Our target is a bacterial oxidoreductase of the SgcJ/EcaC family.

Here is its sequence: MAVEKLYDDAWNQGDAGMLSSFFTPDAVIINPHGEVVEGRDEFKDLMGSLFLSRFKGSIHESKILRIHFLQGGVAVVDGEATVTEMSEQGDRSVTVVRFTDVMVKDSGRWLISDTRAYVFAPNQQS

And here is our starting nanobody, numbered sequentially along the chain: QVQLVESGGGLVQAEGSLRLSCLVSGDDFGYSLLGWYRQAPGKQREFVARINALGKAKYADSVRGRFTISKDNSKKTLYLQMGSLQPEDTAVYYCRLLSIRAYWGQGTQVTVSS

Predicted starting complex, target first:
């Protein structure tokens, strides 16, 4: 789906305005740490701050794993995203997260109404 | 570790003013999303104001025009100037720093008497 490529491009350009434009105005975003962002505007403000700091120069790459179309222009999209960061010391770190998006079709355009980013439990004995 | 300490709360008469401060220790003040929330007894915590890394502010409708959020990056301090206070503004006010995680202060009580 072309939306995931446009999302990656916006992230990789540090463009919080474009990135947030893929969401509905009242979208709810939950990150892998359980922090909740309410609304497109709060997400734009948050990502704008992160693109000046922790995510400055970071690379976001996503792939779609499954799309499940529901009635009435709603879809549930499962995917995987990889965020590559560089520390100030030049250390490279790679974070892999799963995501599930609820998308709604609005005026011919698919927008994210809800996103949940998460990680699966470790495959290690506890 | 990030710590936030609010101050400046107290008892004030209606139509009065208060200035809240939130001193942030630790890294990332200048690049974080900073905000004020409040909670009256028996109610859910509600958004009051936020200010982003570029200094752009946003306000809840209930306080727009009466409250002003600001920050001083050199002092790592977030401010909330509250004017035209009403009894409905009575609450514990919390500052929040948001990045990948959220950090909250302990809260400061604001009581507006009629």

Every structure we discuss is a computed model, and every binding outcome is a prediction rather than a measurement.

We begin with R101S, in the binder's CDR3, where the arginine lies against the target's H33 and hydrogen-bonds to it. With R101S, this binder is predicted to grip the target far worse. The model finds no reliable placement for it, so we have no new contacts to inspect. Serine is presumably too short to cover the histidine ring as arginine does. The starting nanobody remains our template, the best design so far and the one we build on.

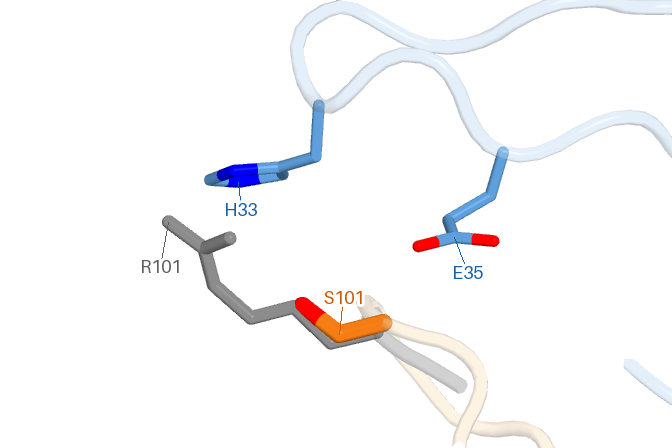
The binder's R101S change beside target residues H33 and E35, with the old side chain in gray, the new one in orange and the target's residues in blue. Throughout, dashed lines are the polar contacts of just the one model drawn; only those that persist from model to model count as bonds in the text.

Now take A53V, in CDR2. This alanine touches S49, on a target helix, and also hydrogen-bonds to it through its backbone. The predicted effect of A53V on binding is positive. Valine stays against S49 and reaches the target's L52 as well, though the hydrogen bond no longer appears. Its two extra methyl groups probably pay off by meeting that leucine. We carry A53V into the template.

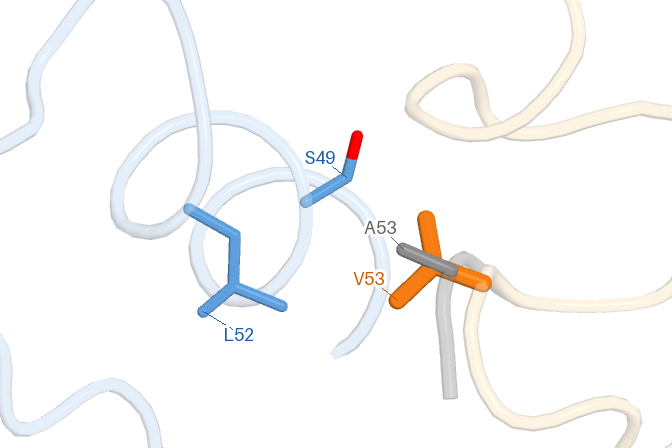
The binder's A53V change, with target residues S49 and L52.

The next design pairs Y31L in CDR1 with I100V in CDR3. The tyrosine rests on the target's L52 and S53. The isoleucine sits among target residues H33, L50, R54 and F55, its backbone hydrogen-bonded to N31. Together, these changes are expected to improve binding. Leucine keeps only the S53 contact, while valine keeps all of isoleucine's partners. Smaller hydrophobic side chains may settle more comfortably here, but we cannot say which change is responsible. Both join the template.

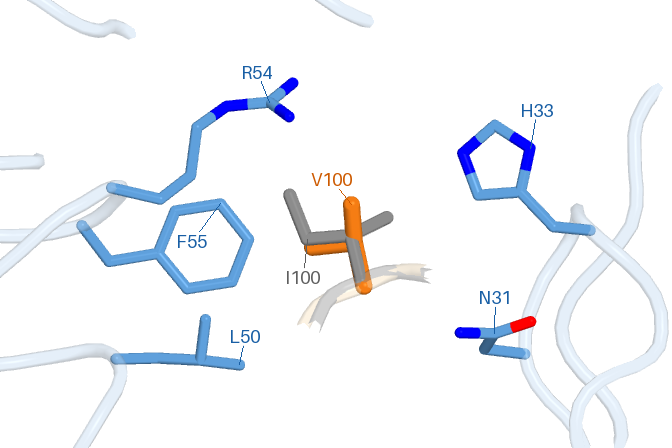
The binder's I100V change among target residues N31, H33, L50, R54 and F55.

What about G30A? This CDR1 glycine has no lasting contact with the target. The G30A variant is predicted to bind about as well as the template. Alanine finds no steady partner either, so the added methyl group seems to matter little. We keep the glycine.

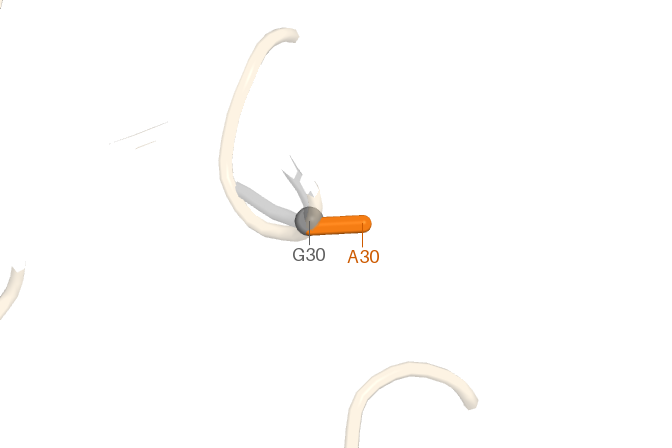
The binder's G30A change, with no target residue near enough to be drawn.

Back in CDR2, V53S puts a small polar residue where valine touches the target's S49 and L52. With V53S, the modelled binder grips the target far worse. Serine still meets S49 but loses L52. Alanine also fell short of that leucine, which supports the idea that hydrophobic contact with it is valuable. Valine stays.

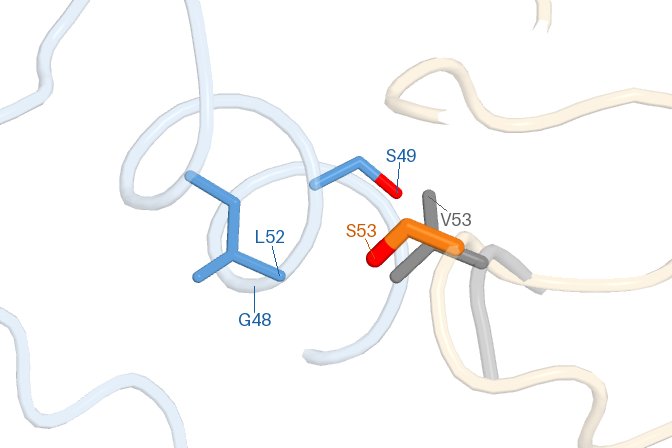
The binder's V53S change, next to target residues G48, S49 and L52.

Consider L33I, in CDR1, where leucine lies against D45 and L46 on the target helix. The computed effect of L33I on binding is strongly negative. Isoleucine touches the same two residues, but elsewhere the binder's L31 gains a backbone hydrogen bond to target S49, and its V100 loses contact with target F55. Moving the side chain's branch closer to the backbone may shift how the loops sit. The template keeps leucine.

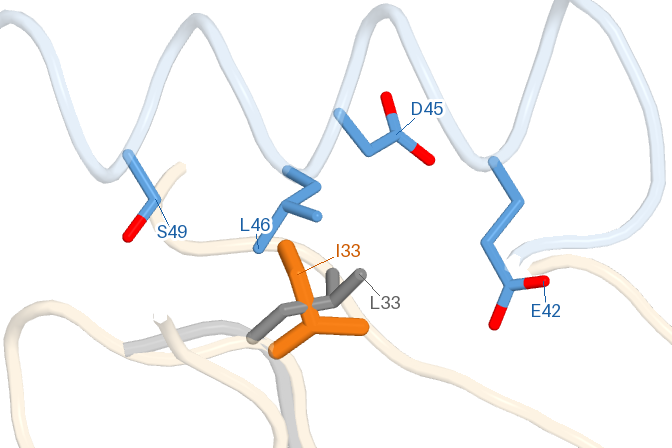
The binder's L33I change, with target residues E42, D45, L46 and S49.

We turn to R96L, at the base of CDR3. Here the arginine forms a salt bridge with the target's E42. R96L is expected to weaken binding greatly. No dependable arrangement of the complex emerges, but a plausible reason is that leucine offers no positive charge to an acidic part of the target. We leave this change behind.

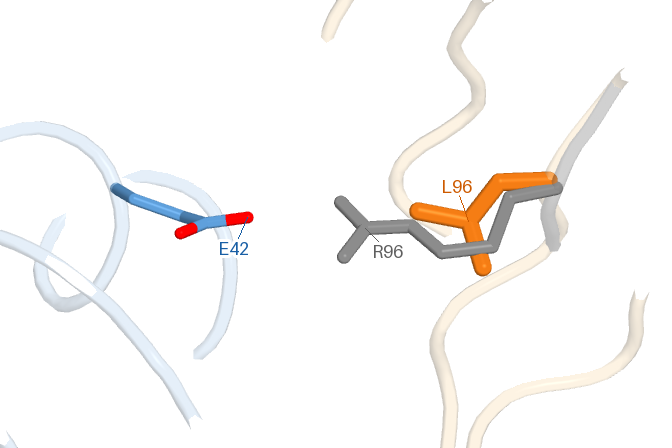
The binder's R96L change near target residue E42, with the variant laid onto the earlier design's pose.

Another design combines L31Y with R96T. The binder's L31 touches target S53, and its R96 pairs with target E42. This double variant is predicted to bind far less avidly than the template. Its position on the target is uncertain. Losing the arginine's charge would fit what we saw with R96L, although the returning tyrosine could also contribute. Neither change is kept.

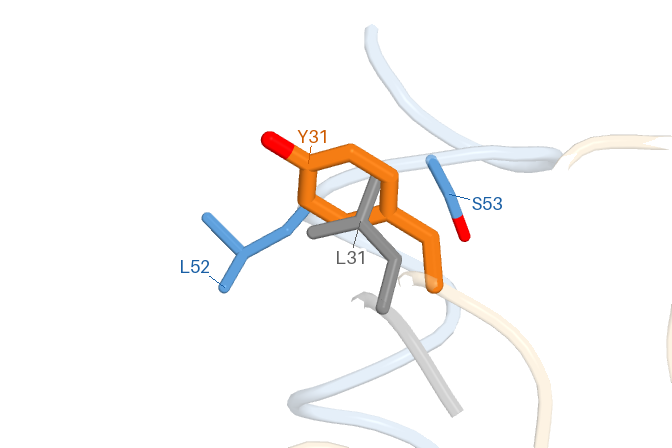
The binder's L31Y change, beside target residues L52 and S53.

Then comes R96H, which puts a polar ring in place of the arginine that bridges to target E42. With R96H, this binder is expected to grip the target far worse. Histidine makes no persistent contact with the target. It is shorter than arginine and mostly uncharged at neutral pH, so, like leucine and threonine, it probably lacks the reach and charge this position calls for. R96 stays.

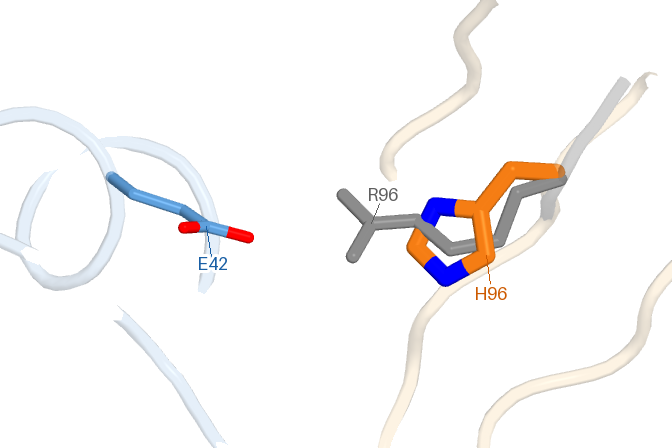
The binder's R96H change, with target residue E42.

Further along CDR3, R101H and A102I come together. In the current template, the arginine leans on target H33, and the alanine's backbone hydrogen-bonds to E35, on a target strand. The predicted effect of the pair on binding is strongly negative. The model cannot place this binder with confidence. Histidine may be a poor substitute for the long arginine, or isoleucine may crowd the strand, and this design cannot separate the two. The template is unchanged.

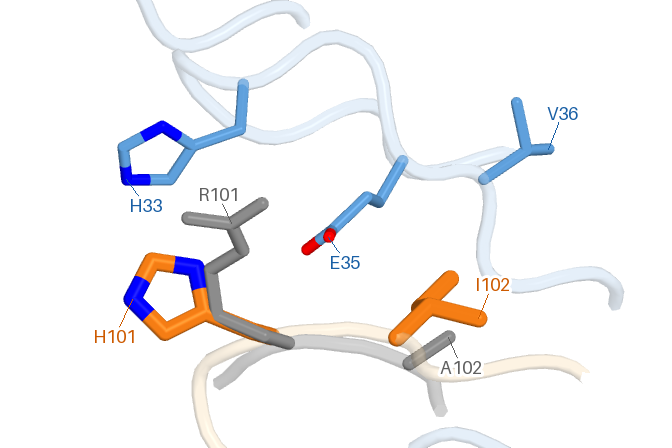
The binder's R101H and A102I changes, near target residues H33, E35 and V36.

Now consider L98H, at a CDR3 leucine that touches the target's L46. L98H is expected to weaken binding sharply. Histidine still meets L46, but the binder's N52 loses its hydrogen bond to target D45, and its V100 comes away from target H33 and L50. A polar ring probably suits this hydrophobic spot poorly, and the disturbance appears to spread across two loops. We do not keep it.

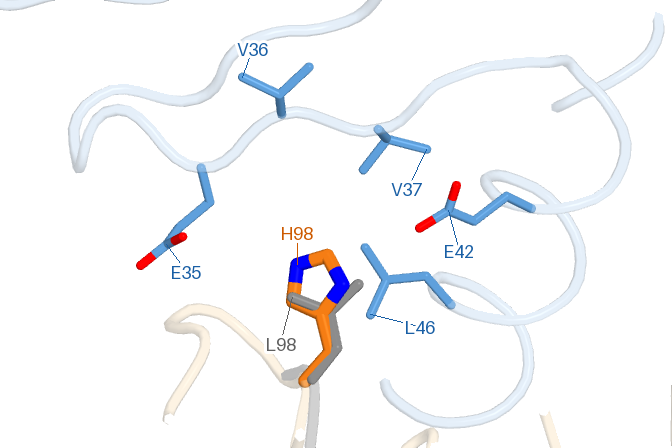
The binder's L98H change among target residues E35, V36, V37, E42 and L46.

Next is V100F. Valine nestles among the target's H33, L50, R54 and F55, with a backbone hydrogen bond to N31. The V100F variant is predicted to bind much less avidly than the template. Phenylalanine retains only H33 and R54, and a new salt bridge from binder R101 to target E35 evidently does not compensate. The ring is probably too bulky for a space that accepts isoleucine or valine, and so displaces the backbone. Valine remains.

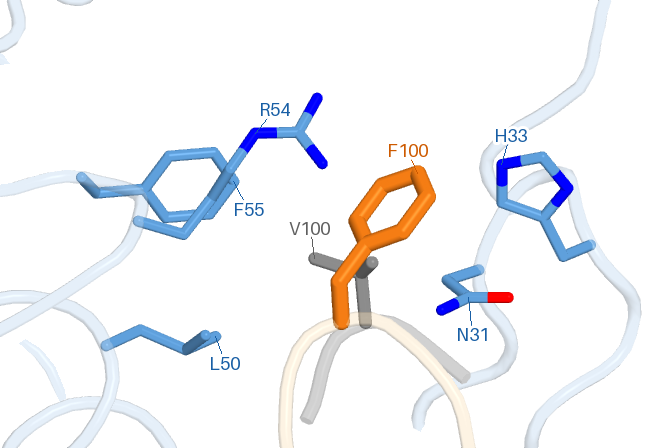
The binder's V100F change, with target residues N31, H33, L50, R54 and F55.

We return to the leucine that rests on target L46, this time with L98F. With L98F, the binder is predicted to grip the target better. The ring itself only grazes target E42 and L46. Elsewhere, the binder's L31 and L33 both gain backbone hydrogen bonds to target S49, while its R96 loses the bridge to E42 and its V100 loses contact with H33. The benefit may therefore be indirect: a larger side chain that, unlike histidine, stays nonpolar could reseat CDR1 against the helix. L98F enters the template.

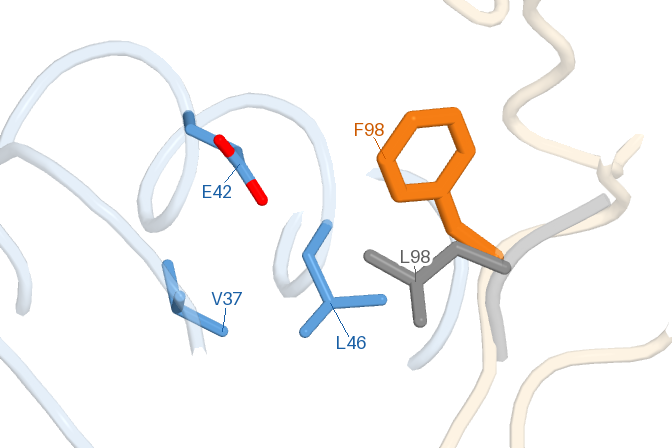
The binder's L98F change, beside target residues V37, E42 and L46.

One position along, S99P replaces a serine that just brushes the target's L46 and L50. The computed effect of S99P on binding is strongly negative. We get no trustworthy picture of the complex. Proline restricts the backbone and removes its amide hydrogen, so it may distort the loop that presents the binder's V100 and R101. Serine stays.

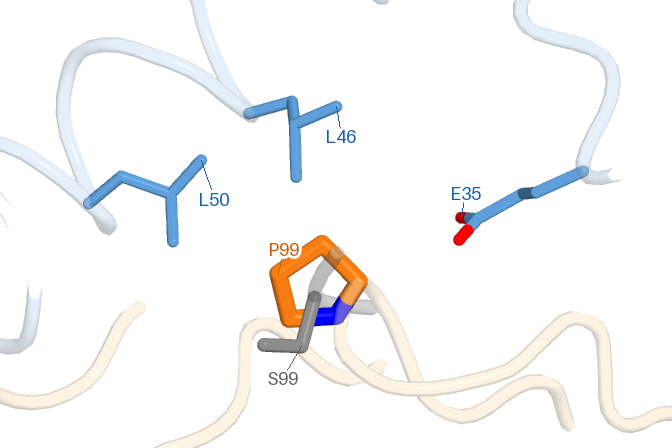
The binder's S99P change, near target residues E35, L46 and L50.

Over in CDR2, A57G removes the methyl group from an alanine with no stable target contact. A57G is expected to leave binding about as it is. Glycine does not engage the target either, and the loop apparently tolerates the added freedom. The template keeps alanine.

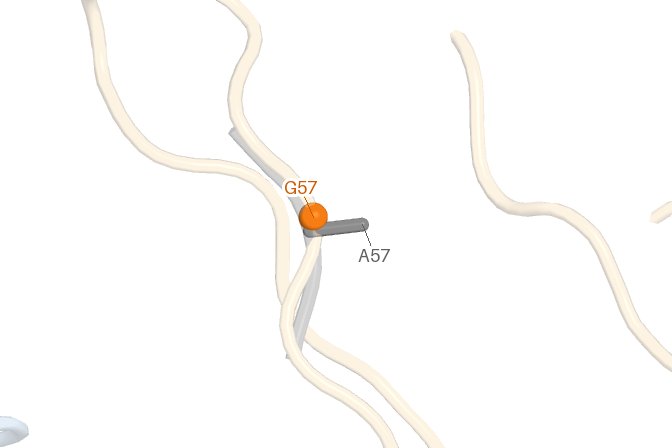
The binder's A57G change, with no target residue close enough to show.

Now we have V53I together with R101K. The valine contacts target S49 and L52, while the arginine lies against target H33 and hydrogen-bonds to it. This variant is predicted to bind far less avidly than the template. Both changes preserve the side chain's general chemistry, yet no convincing bound arrangement is found. Isoleucine may be too large, lysine may lack the flat end that arginine offers to histidine, or both may matter. We keep neither.

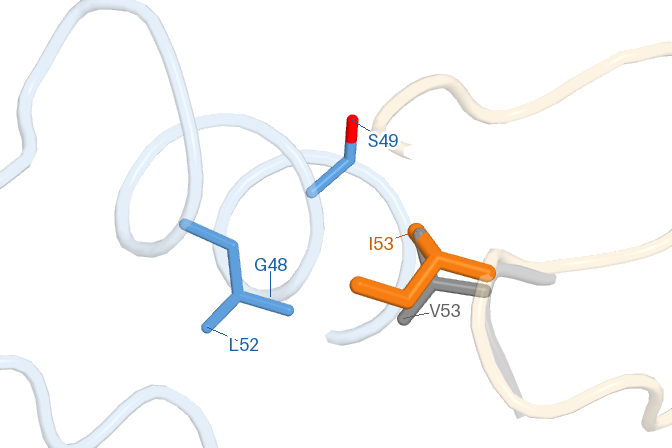
The binder's V53I change near target residues G48, S49 and L52, with the variant laid onto the earlier design's pose.

Take V53L on its own, which lengthens the side chain facing target S49 and L52. With V53L, this binder is expected to grip the target far worse. Its placement is too uncertain for us to read contacts, but size offers a likely explanation. Alanine and serine do not reach L52, valine does, and leucine may overfill the gap beside the helix. Valine stays.

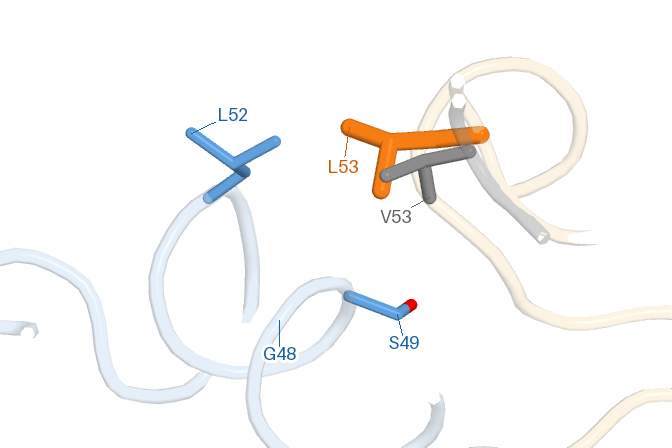
The binder's V53L change near target residues G48, S49 and L52, with the variant overlaid on the earlier design's pose.

Our best design overall therefore carries Y31L, A53V, L98F and I100V. It is predicted to bind far better than the starting nanobody, and its interface is modelled with confidence.

Here is its sequence: QVQLVESGGGLVQAEGSLRLSCLVSGDDFGLSLLGWYRQAPGKQREFVARINVLGKAKYADSVRGRFTISKDNSKKTLYLQMGSLQPEDTAVYYCRLFSVRAYWGQGTQVTVSS

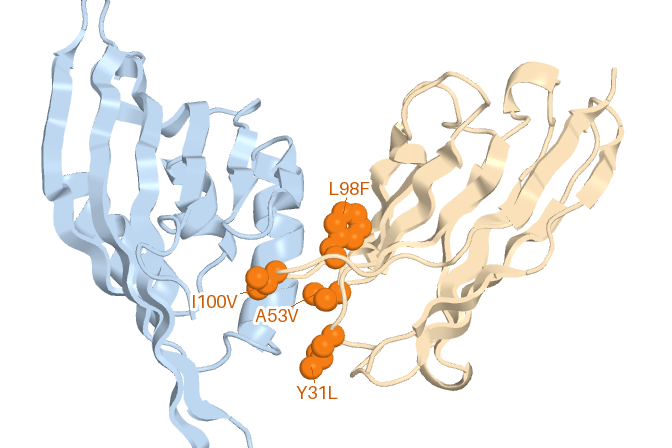
The whole final complex, with the target in pale blue, the binder in pale orange and the side chains that differ from the start as orange spheres.

So what does this target want from a binder? Along its helix, the predictions favor closely fitted hydrophobic side chains. The binder's L31 and V53 meet target L52, its L33 lies on D45 and L46, and the backbones of both binder leucines hydrogen-bond to S49. For the target's acidic residues, they favor charged and polar partners. The binder's K58 pairs with D41, and its R50 and N52 engage D45, though these three positions are untested here. Its R96 pairs with target E35 in the final model, which suggests that a long, positive side chain matters more than which glutamate it meets.

In the rest of CDR3, the predictions favor a large nonpolar residue at 98 and a compact, branched one at 100, touching target R54 and F55. They also favor arginine at 101 against target H33, flanked by backbone hydrogen bonds from binder positions 100 and 102 to target N31 and E35.

They argue against replacing R96 or R101, against anything polar or larger than valine at 53, and against isoleucine at 33, histidine at 98, proline at 99 or phenylalanine at 100. On this surface, even a side chain with similar chemistry is predicted to cost a great deal of binding when its shape does not fit.